Student: How does a binder grip a site that sets greasy leucines and aromatic rings beside charged lysines, arginine and glutamate?

Tutor: It has to cover the nonpolar surface without stranding the charges. The target is the abortive infection protein AbiEi of Bifidobacterium longum, possibly just one domain. All structures and binding effects here are computed, not measured.

Student: The target sequence is: MSTRATEAESVLKEHMGYLPVSEMERRGVSRTEISRFVREAKLEKAAKGLYVSPNAESDPLFELQYRYPKAIFFA

The starting nanobody, numbered sequentially along its chain, is: QVQLVESGGGLVQTGDSLRLSCAASGRVSRPRFMGWFRQAPGKERELVAAIERKRGTAYYADFAKGRFTISRDNAKNMLYLRMSSLKPEDTAVYYCAALDPQYDDDDDDPDEYWGQGTQVTVSS

Predicted starting complex, target first:
């Protein structure tokens, strides 16, 4: 079985440094494996079910949209 | 724990301005966002404005842009919402909120902290 860290790195790349827990679960990665990767990669919690790489460029508009998907926001 | 207390609500007339204040206290890592929400009778609670931690950038719902201004005073732990050109449809209970990430080892902490709200009523 390939390591689940490869899936997490792919998700980070596809999501501009963000790691949605739901996307990881959709790809078959367990909550235990997700939690381990989050700790080892030192990801920050950006919202419930959403982590971000500490080196990623911040996207506060995306984070707000993630929290309130029905709302429309402007800077 | 975070405690949020809103003030400044009241009855005003169409076209008036009003400033809401929110005093934050208690232990918290700085929240990723502080914000104002509102809820009118029979409607869902909706975001009015938010200010993000790092740069202090403000974000507004479409109905608020151009009329409302969110600001904060980090030294006093205060959050403000200045509302101008008020309309009857702005009538709602306004809530201050802290959108804080949980600490790594404690899933018991809430992701969101809310005040009890302050009523704003805008008459015709």
């Amino acid at each position: 079985m390939s390591t689940r860290a490869t899936e997490a790195e792919s998700v980070l790349k596809e999501h501009m440094g963000y790691l949605p827990v739901s996307e990881m679960e959709r790809r078959g990665v367990s909550r235990t494996e997700i939690s381990r990767f989050v700790r080892e990669a030192k990801l920050e919690k950006a919202a419930k079910g959403l982590y971000v790489s500490p080196n990623a460029e911040s996207d506060p508009l995306f984070e707000l949209q993630y929290r309130y998907p029905k709302a429309i926001f402007f800077a | 724990q975070v405690q949020l207390v809103e003030s400044g609500g009241g009855l005003v007339q169409t076209g008036d301005s009003l400033r809401l204040s929110c005093a934050a206290s208690g232990r918290v890592s700085r929240p990723r966002f502080m914000g104002w929400f509102r809820q009118a009778p029979g409607k869902e609670r909706e975001l009015v404005a938010a200010i993000e931690r790092k740069r202090g950038t403000a974000y507004y719902a479409d109905f608020a842009k151009g009329r409302f201004t969110i600001s904060r005073d980090n030294a006093k732990n205060m959050l403000y919402l200045r509302m101008s050109s008020l309309k009857p449809e702005d009538t709602a209970v306004y809530y201050c909120a802290a959108l804080d990430p949980q600490y790594d080892d404690d899933d018991d902490d809430p992701d969101e902290y809310w005040g009890q709200g302050t009523q704003v009523t805008v008459s015709s």

In CDR3, binder Pro101 rests on target Lys45, while Ser29 in CDR1 has no steady contact. Does S29F+P101L compromise binding?

Tutor: Yes, severely, by prediction. No reliable pose emerges, so explanations are guesses. Proline restricts the backbone, and leucine may loosen the loop.

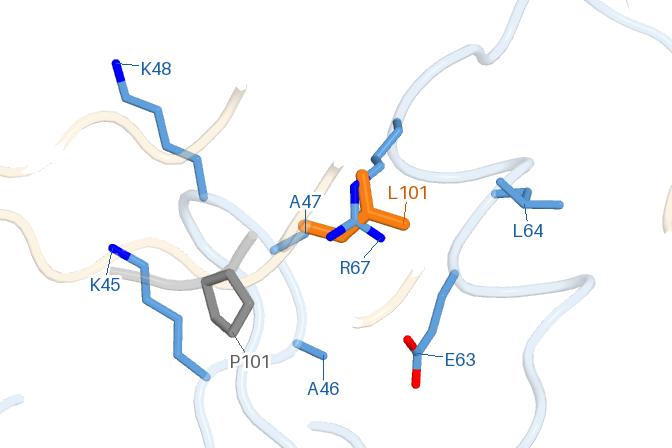
P101L overlaid on the earlier pose near target Lys45, with old side chains gray, new ones orange and target residues blue. Each close-up shows one of several predicted models, with close polar atoms joined by dashes; the text counts only contacts that most of the models share.

Student: Binder Arg32 forms salt bridges with target Glu44 and Glu63, while binder Gln102 and Asp111 meet target Lys45. What's the verdict on R32Y+Q102Y+D111E?

Tutor: Unfavourable, with much weaker predicted binding and an uncertain pose. Tyrosine cannot replace arginine's charge, which may contribute.

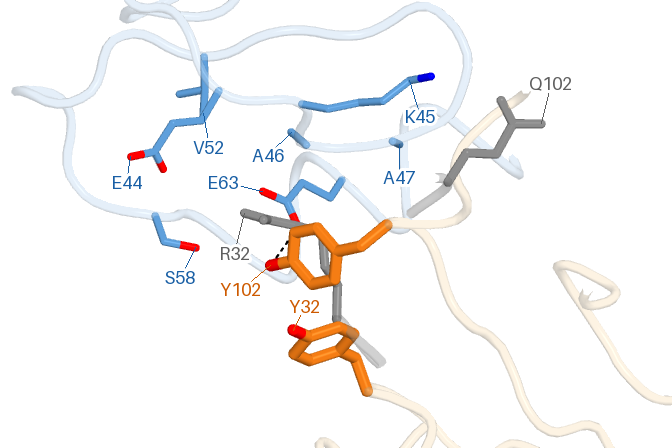
R32Y and Q102Y near target Glu44, Lys45 and Glu63.

Student: Binder Phe33 covers target Pro60, Glu63, Leu64 and Arg67. Binder Leu99 meets target Arg67 and Tyr68, and binder Ala58 grazes target Phe74 and Ala75. Does F33P+A58S+L99I bind better?

Tutor: No, it is predicted to bind far worse, without settling into place. Losing the broad ring at 33 could leave a hollow.

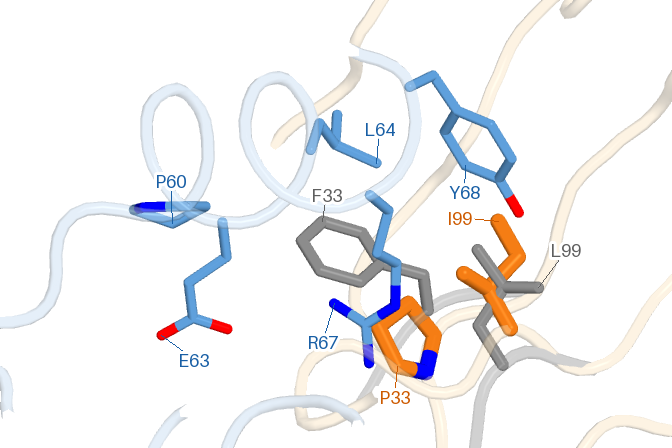
F33P and L99I overlaid near target Pro60, Leu64 and Tyr68.

Student: R53W+Q102R+D111Y changes a noncontacting CDR2 arginine and two binder residues touching target Lys45. Is my colleague right that it binds more poorly?

Tutor: The prediction agrees, and the pose is doubtful. A salt-bridging aspartate goes, but three simultaneous swaps obscure the cause.

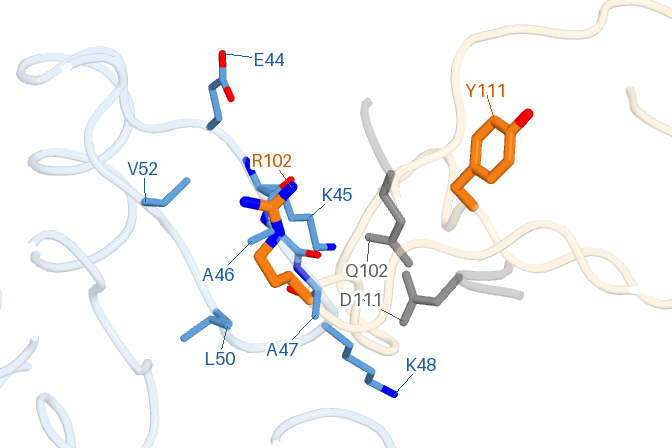
Q102R and D111Y overlaid near target Lys45 and Ala46.

Student: Binder Arg30 and Pro110 lack steady contacts, unlike Pro101 against target Lys45. Does R30E+P101L+P110D weaken or strengthen binding?

Tutor: It greatly weakens predicted binding, leaving no dependable pose. Removing two prolines may make CDR3 too floppy.

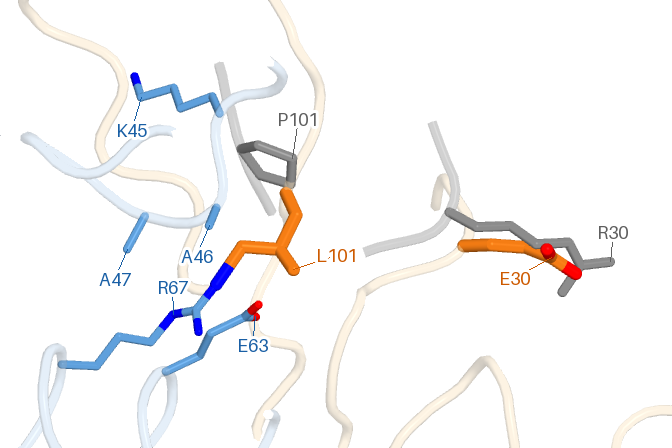
P101L and R30E with target Lys45 and Arg67.

Student: Binder Tyr59 in CDR2 spans target Pro60, Leu61, Leu64 and Ala75. Does R32S+Y59V+P101A, which also replaces the salt-bridging arginine and the proline beside target Lys45, compromise binding?

Tutor: Yes, heavily in the model, which cannot place it reliably. All three side chains shrink, probably sacrificing both packing and charge pairing.

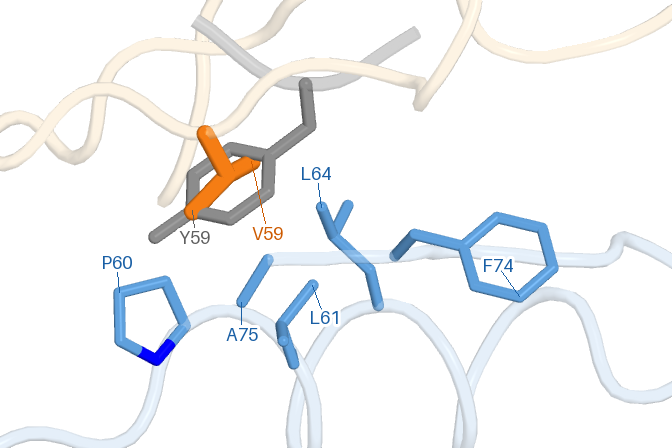
Y59V near target Pro60, Leu61 and Leu64.

Student: What's the verdict on R30E+P101L, changing just the noncontacting arginine and that same proline?

Tutor: Unfavourable: predicted binding falls, though less than with P110D included. The pose stays unresolved, so contacts cannot explain the difference.

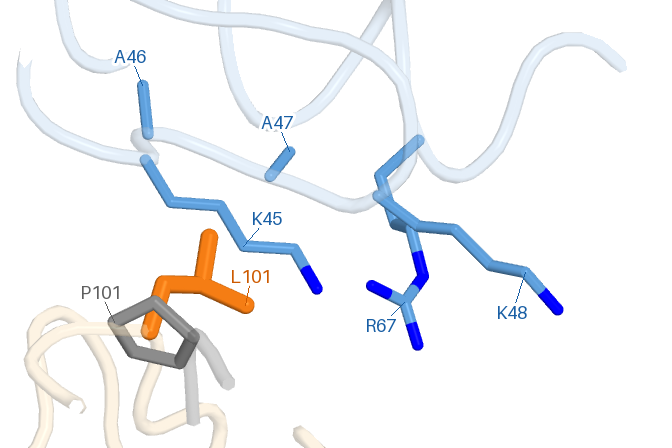
P101L near target Lys45, Ala46 and Ala47.

Student: R32K+P101N keeps a positive charge where the binder meets two target glutamates, and replaces the proline touching target Lys45. Does it bind better?

Tutor: No, worse by prediction, with no clear pose. Lysine has less reach and fewer hydrogen-bond donors than arginine, though losing proline could matter equally.

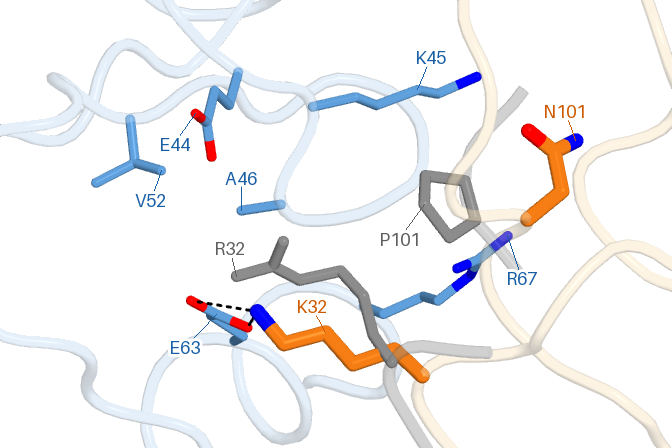
R32K and P101N near target Glu44, Lys45 and Glu63.

Student: Binder Thr57 and Asp100 have no steady contacts, while Pro101 has target Lys45. My colleague expects T57R+D100N+P101L to bind more poorly. True?

Tutor: Yes, far more poorly in the prediction, and its placement is unreliable. P101L recurs among weaker candidates, but never alone.

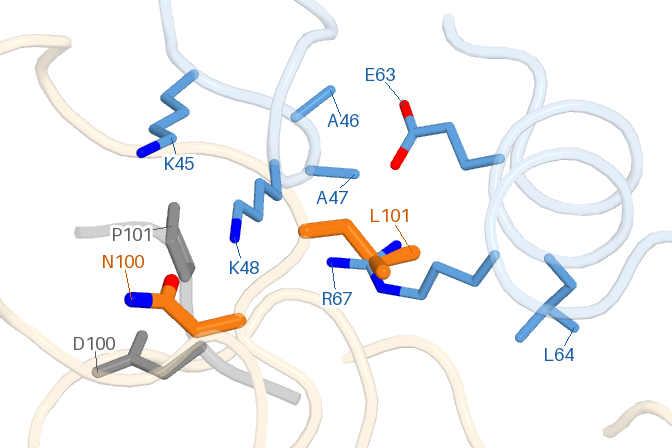
P101L and D100N overlaid near target Lys45 and Arg67.

Student: Binder Leu99 and Glu112 both touch target Tyr68, the latter by a hydrogen bond, and binder Asp111 pairs with target Lys45. Does L99P+D111Q+E112I weaken or strengthen binding?

Tutor: It weakens predicted binding sharply, with no trustworthy pose. Two polar links are at risk, and proline may distort CDR3's base.

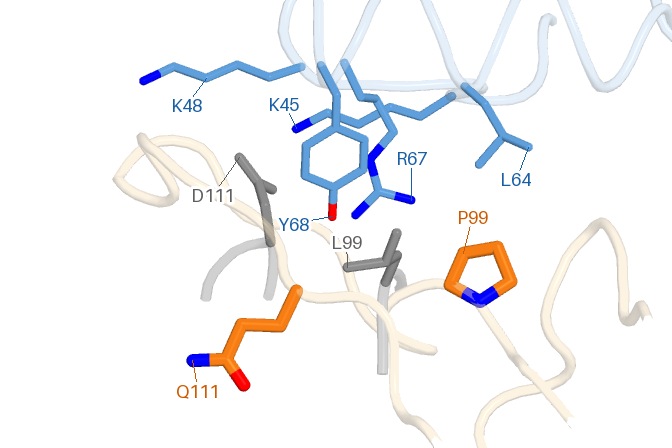
L99P and D111Q near target Lys45, Arg67 and Tyr68.

Student: Binder Phe33 and Leu99 lie along the target's Pro60 to Tyr68 stretch, and binder Asp111 bridges to target Lys45. Does F33W+L99F+D111F compromise binding?

Tutor: Yes, predicted binding drops and the pose is unclear. Crowding or the lost charge could be responsible, but no swap is isolated.

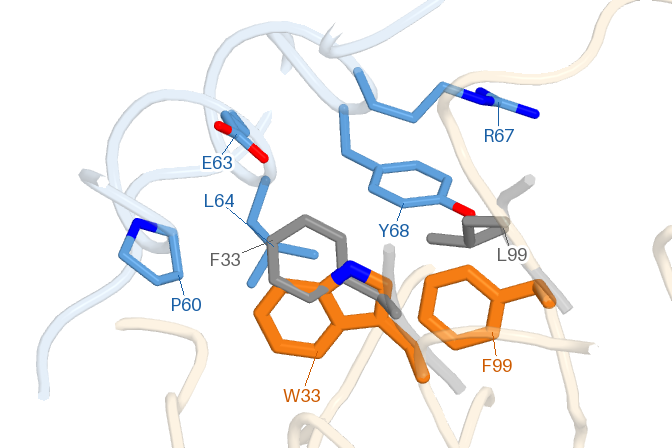
F33W and L99F near target Pro60, Leu64 and Tyr68.

Student: What's the verdict on R32K+D111E, which preserves both charges facing the target's glutamates and Lys45?

Tutor: Unfavourable, with weaker modelled binding and no firm pose. Salt bridges depend on geometry too, so matching charge may not suffice.

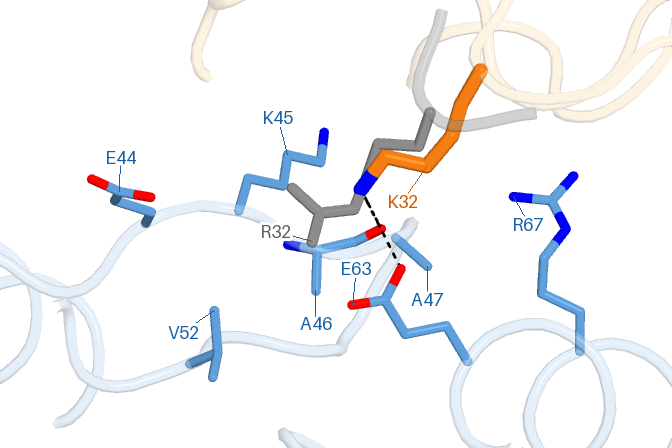
R32K near target Glu44 and Glu63.

Student: Binder Glu52 in CDR2 rests on target Pro60, and binder Leu99 on target Arg67 and Tyr68. Does E52D+L99F bind better?

Tutor: Yes, predicted binding rises greatly, making this the best design so far. Binder Phe99 now lies against target Leu64 and Tyr68, while binder Asp52 only brushes target Pro60. The pose shifts: in the framework, binder Glu44 pairs with target Lys70 and binder Ala61 meets target Phe73, though binder Ala50 leaves target Leu64. The ring plausibly fills the nonpolar patch better, but the swaps share credit.

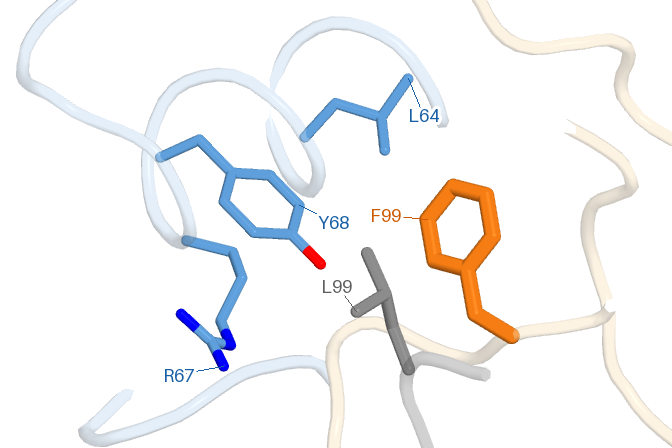
L99F near target Leu64, Arg67 and Tyr68.

Student: Building on that, binder Phe99 covers target Leu64 and Tyr68. Binder Pro101 now touches target Ala47, and its backbone hydrogen-bonds to target Lys48 and Arg67. Binder Tyr103's backbone also bonds to target Arg67. Is my colleague right that F99L+P101L+Y103D binds more poorly?

Tutor: Yes, the predicted loss is large and the pose becomes uncertain. The ring goes, and the backbone bonds may depend on the loop's shape.

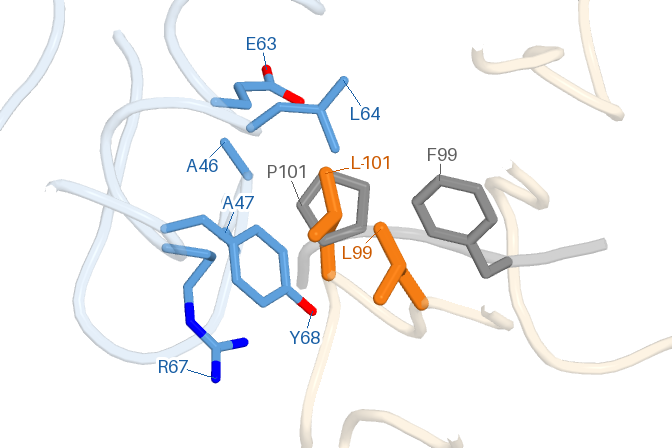
P101L and F99L near target Leu64, Arg67 and Tyr68.

Student: Binder Arg55 skims target Ser58 and Pro60, and binder Asp104 touches target Lys48. Does R55K+F99M+D104N, which also replaces the ring on target Leu64 and Tyr68, weaken or strengthen binding?

Tutor: It weakens binding considerably in the model, with no convincing pose. Flexible methionine may fit less well than a flat ring, and a charge beside lysine disappears.

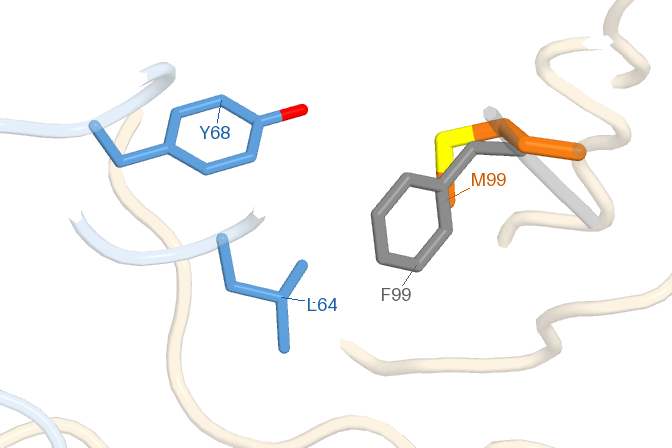
F99M overlaid near target Leu64 and Tyr68.

Student: Does P101K+Y103D, changing two binder residues whose backbones bond to target Arg67, compromise binding?

Tutor: Yes, the computed drop is steep and placement is doubtful. Phe99 remains, so it apparently cannot offset changes in this part of the loop.

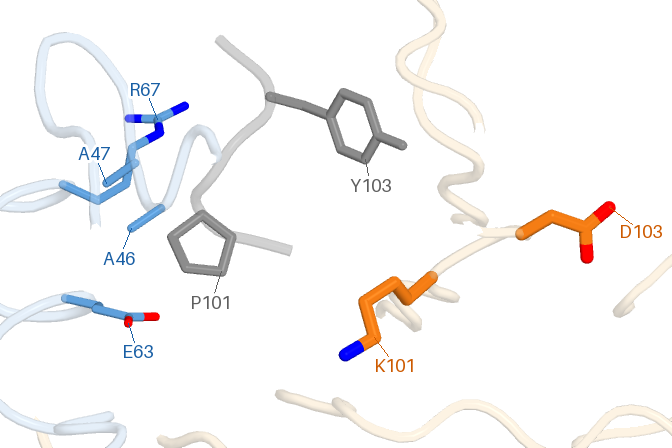
P101K and Y103D overlaid near target Glu63 and Arg67.

Student: Binder Asp52 grazes target Pro60, binder Gln102 rests on target Lys45, and binder Pro110 has no steady partner. What's the verdict on D52Y+Q102R+P110E?

Tutor: Favourable: predicted binding improves, and this becomes the best design so far. Binder Tyr52 sits against target Pro60, a common ring-on-ring pairing. Binder Arg102 lies along target Lys45 and Ala46, its backbone hydrogen-bonding to the lysine. Binder Glu110 finds no steady contact. Elsewhere, binder Pro101 gains target Glu63 and Leu64, and binder Arg32 trades a bond to target Ser58 for one to target Ala46's backbone. Closer packing probably helps, though the swaps cannot be separated.

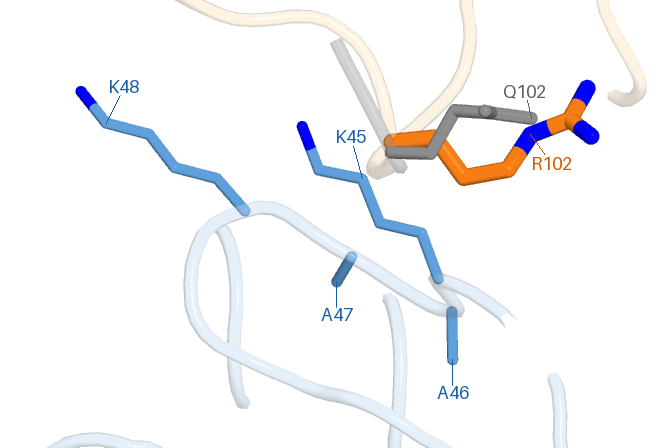
Q102R near target Lys45 and Ala46.

Student: In that design, binder Arg32 holds target Ala46 and Glu63, binder Tyr52 covers target Pro60, and binder Asp104 pairs with target Lys45. Does R32V+Y52K+D104Y bind better?

Tutor: No, far worse by prediction, with no settled pose. Giving up two salt bridges and a ring contact is a likely reason.

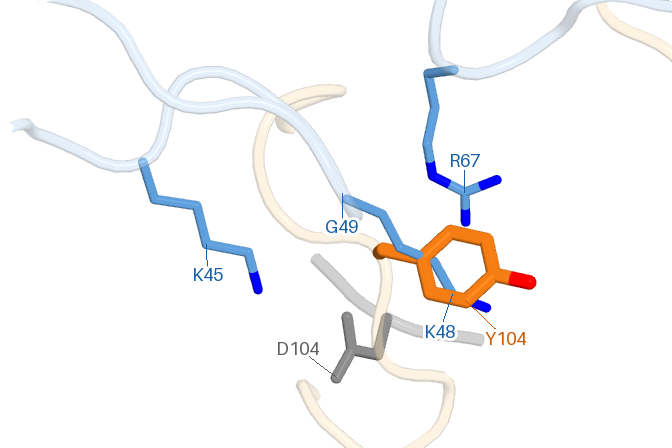
D104Y overlaid near target Lys45 and Lys48.

Student: Binder Phe99 meets target Leu64 and Tyr68, and binder Tyr103's backbone bonds to target Arg67. F99Y+Y103F adds one hydroxyl and removes another. Does it bind more poorly, as my colleague thinks?

Tutor: Yes, predicted binding is much weaker. The pose shifts, putting binder Tyr99 against target Ala46, Ala47 and Arg67, while binder Phe103 has no steady contact. Binder Phe33 loses target Pro60, and binder Leu47 loses target Tyr68. Regained salt bridges from binder Arg32 and Asp111 do not compensate. A hydroxyl may be unwelcome in the greasy patch, although Y103F could also be responsible.

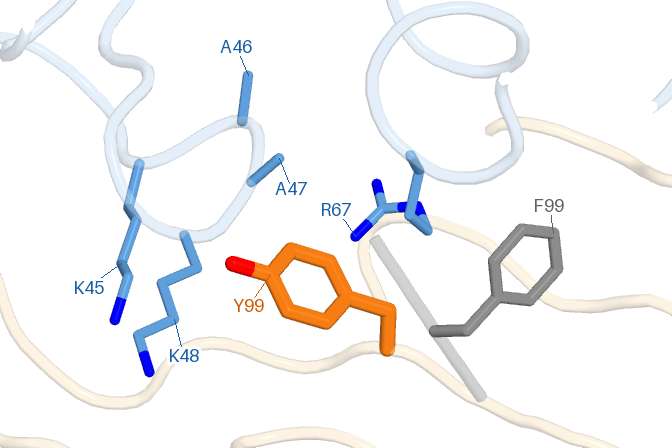
F99Y near target Ala46, Ala47 and Arg67, with the old binder overlaid on the new pose.

Student: Which design is best overall?

Tutor: The one carrying E52Y+L99F+Q102R+P110E relative to the start. Its predicted binding is far better, and its interface is modelled with confidence: QVQLVESGGGLVQTGDSLRLSCAASGRVSRPRFMGWFRQAPGKERELVAAIYRKRGTAYYADFAKGRFTISRDNAKNMLYLRMSSLKPEDTAVYYCAAFDPRYDDDDDDEDEYWGQGTQVTVSS

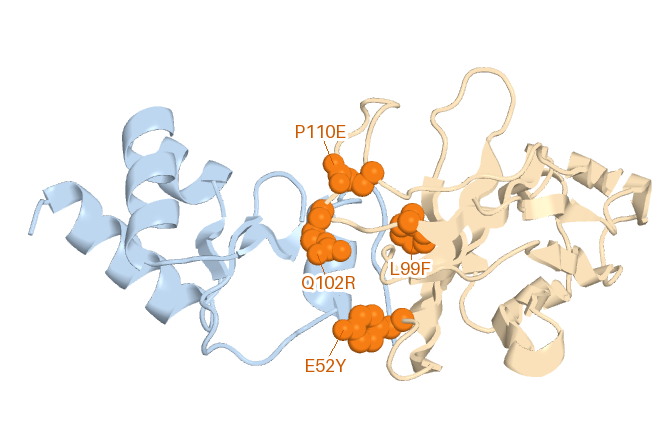
The final complex, with the target pale blue, the binder pale orange and side chains differing from the start as orange spheres.

Student: So what does this target want?

Tutor: The predictions favour rings over its nonpolar patch: binder Phe33, Tyr52 and Tyr59 around target Pro60, and binder Phe99 against target Leu64 and Tyr68. The framework contributes too, with binder Phe37 and Leu47 on target Tyr68, and binder Tyr60 and Asp62 making backbone bonds to target Phe74 and Ile72.

Around that patch, they favour matched charges: binder Arg32 with target Glu63, and binder Glu44, Asp104 and Asp105 with target Lys70, Lys45 and Arg67 respectively. Binder Pro101, Arg102 and Tyr103 add backbone hydrogen bonds from CDR3.

They argue against replacing binder Arg32 or Pro101, shrinking the rings, or adding a hydroxyl at 99. Since every candidate combines swaps, those warnings are inferences about individual positions.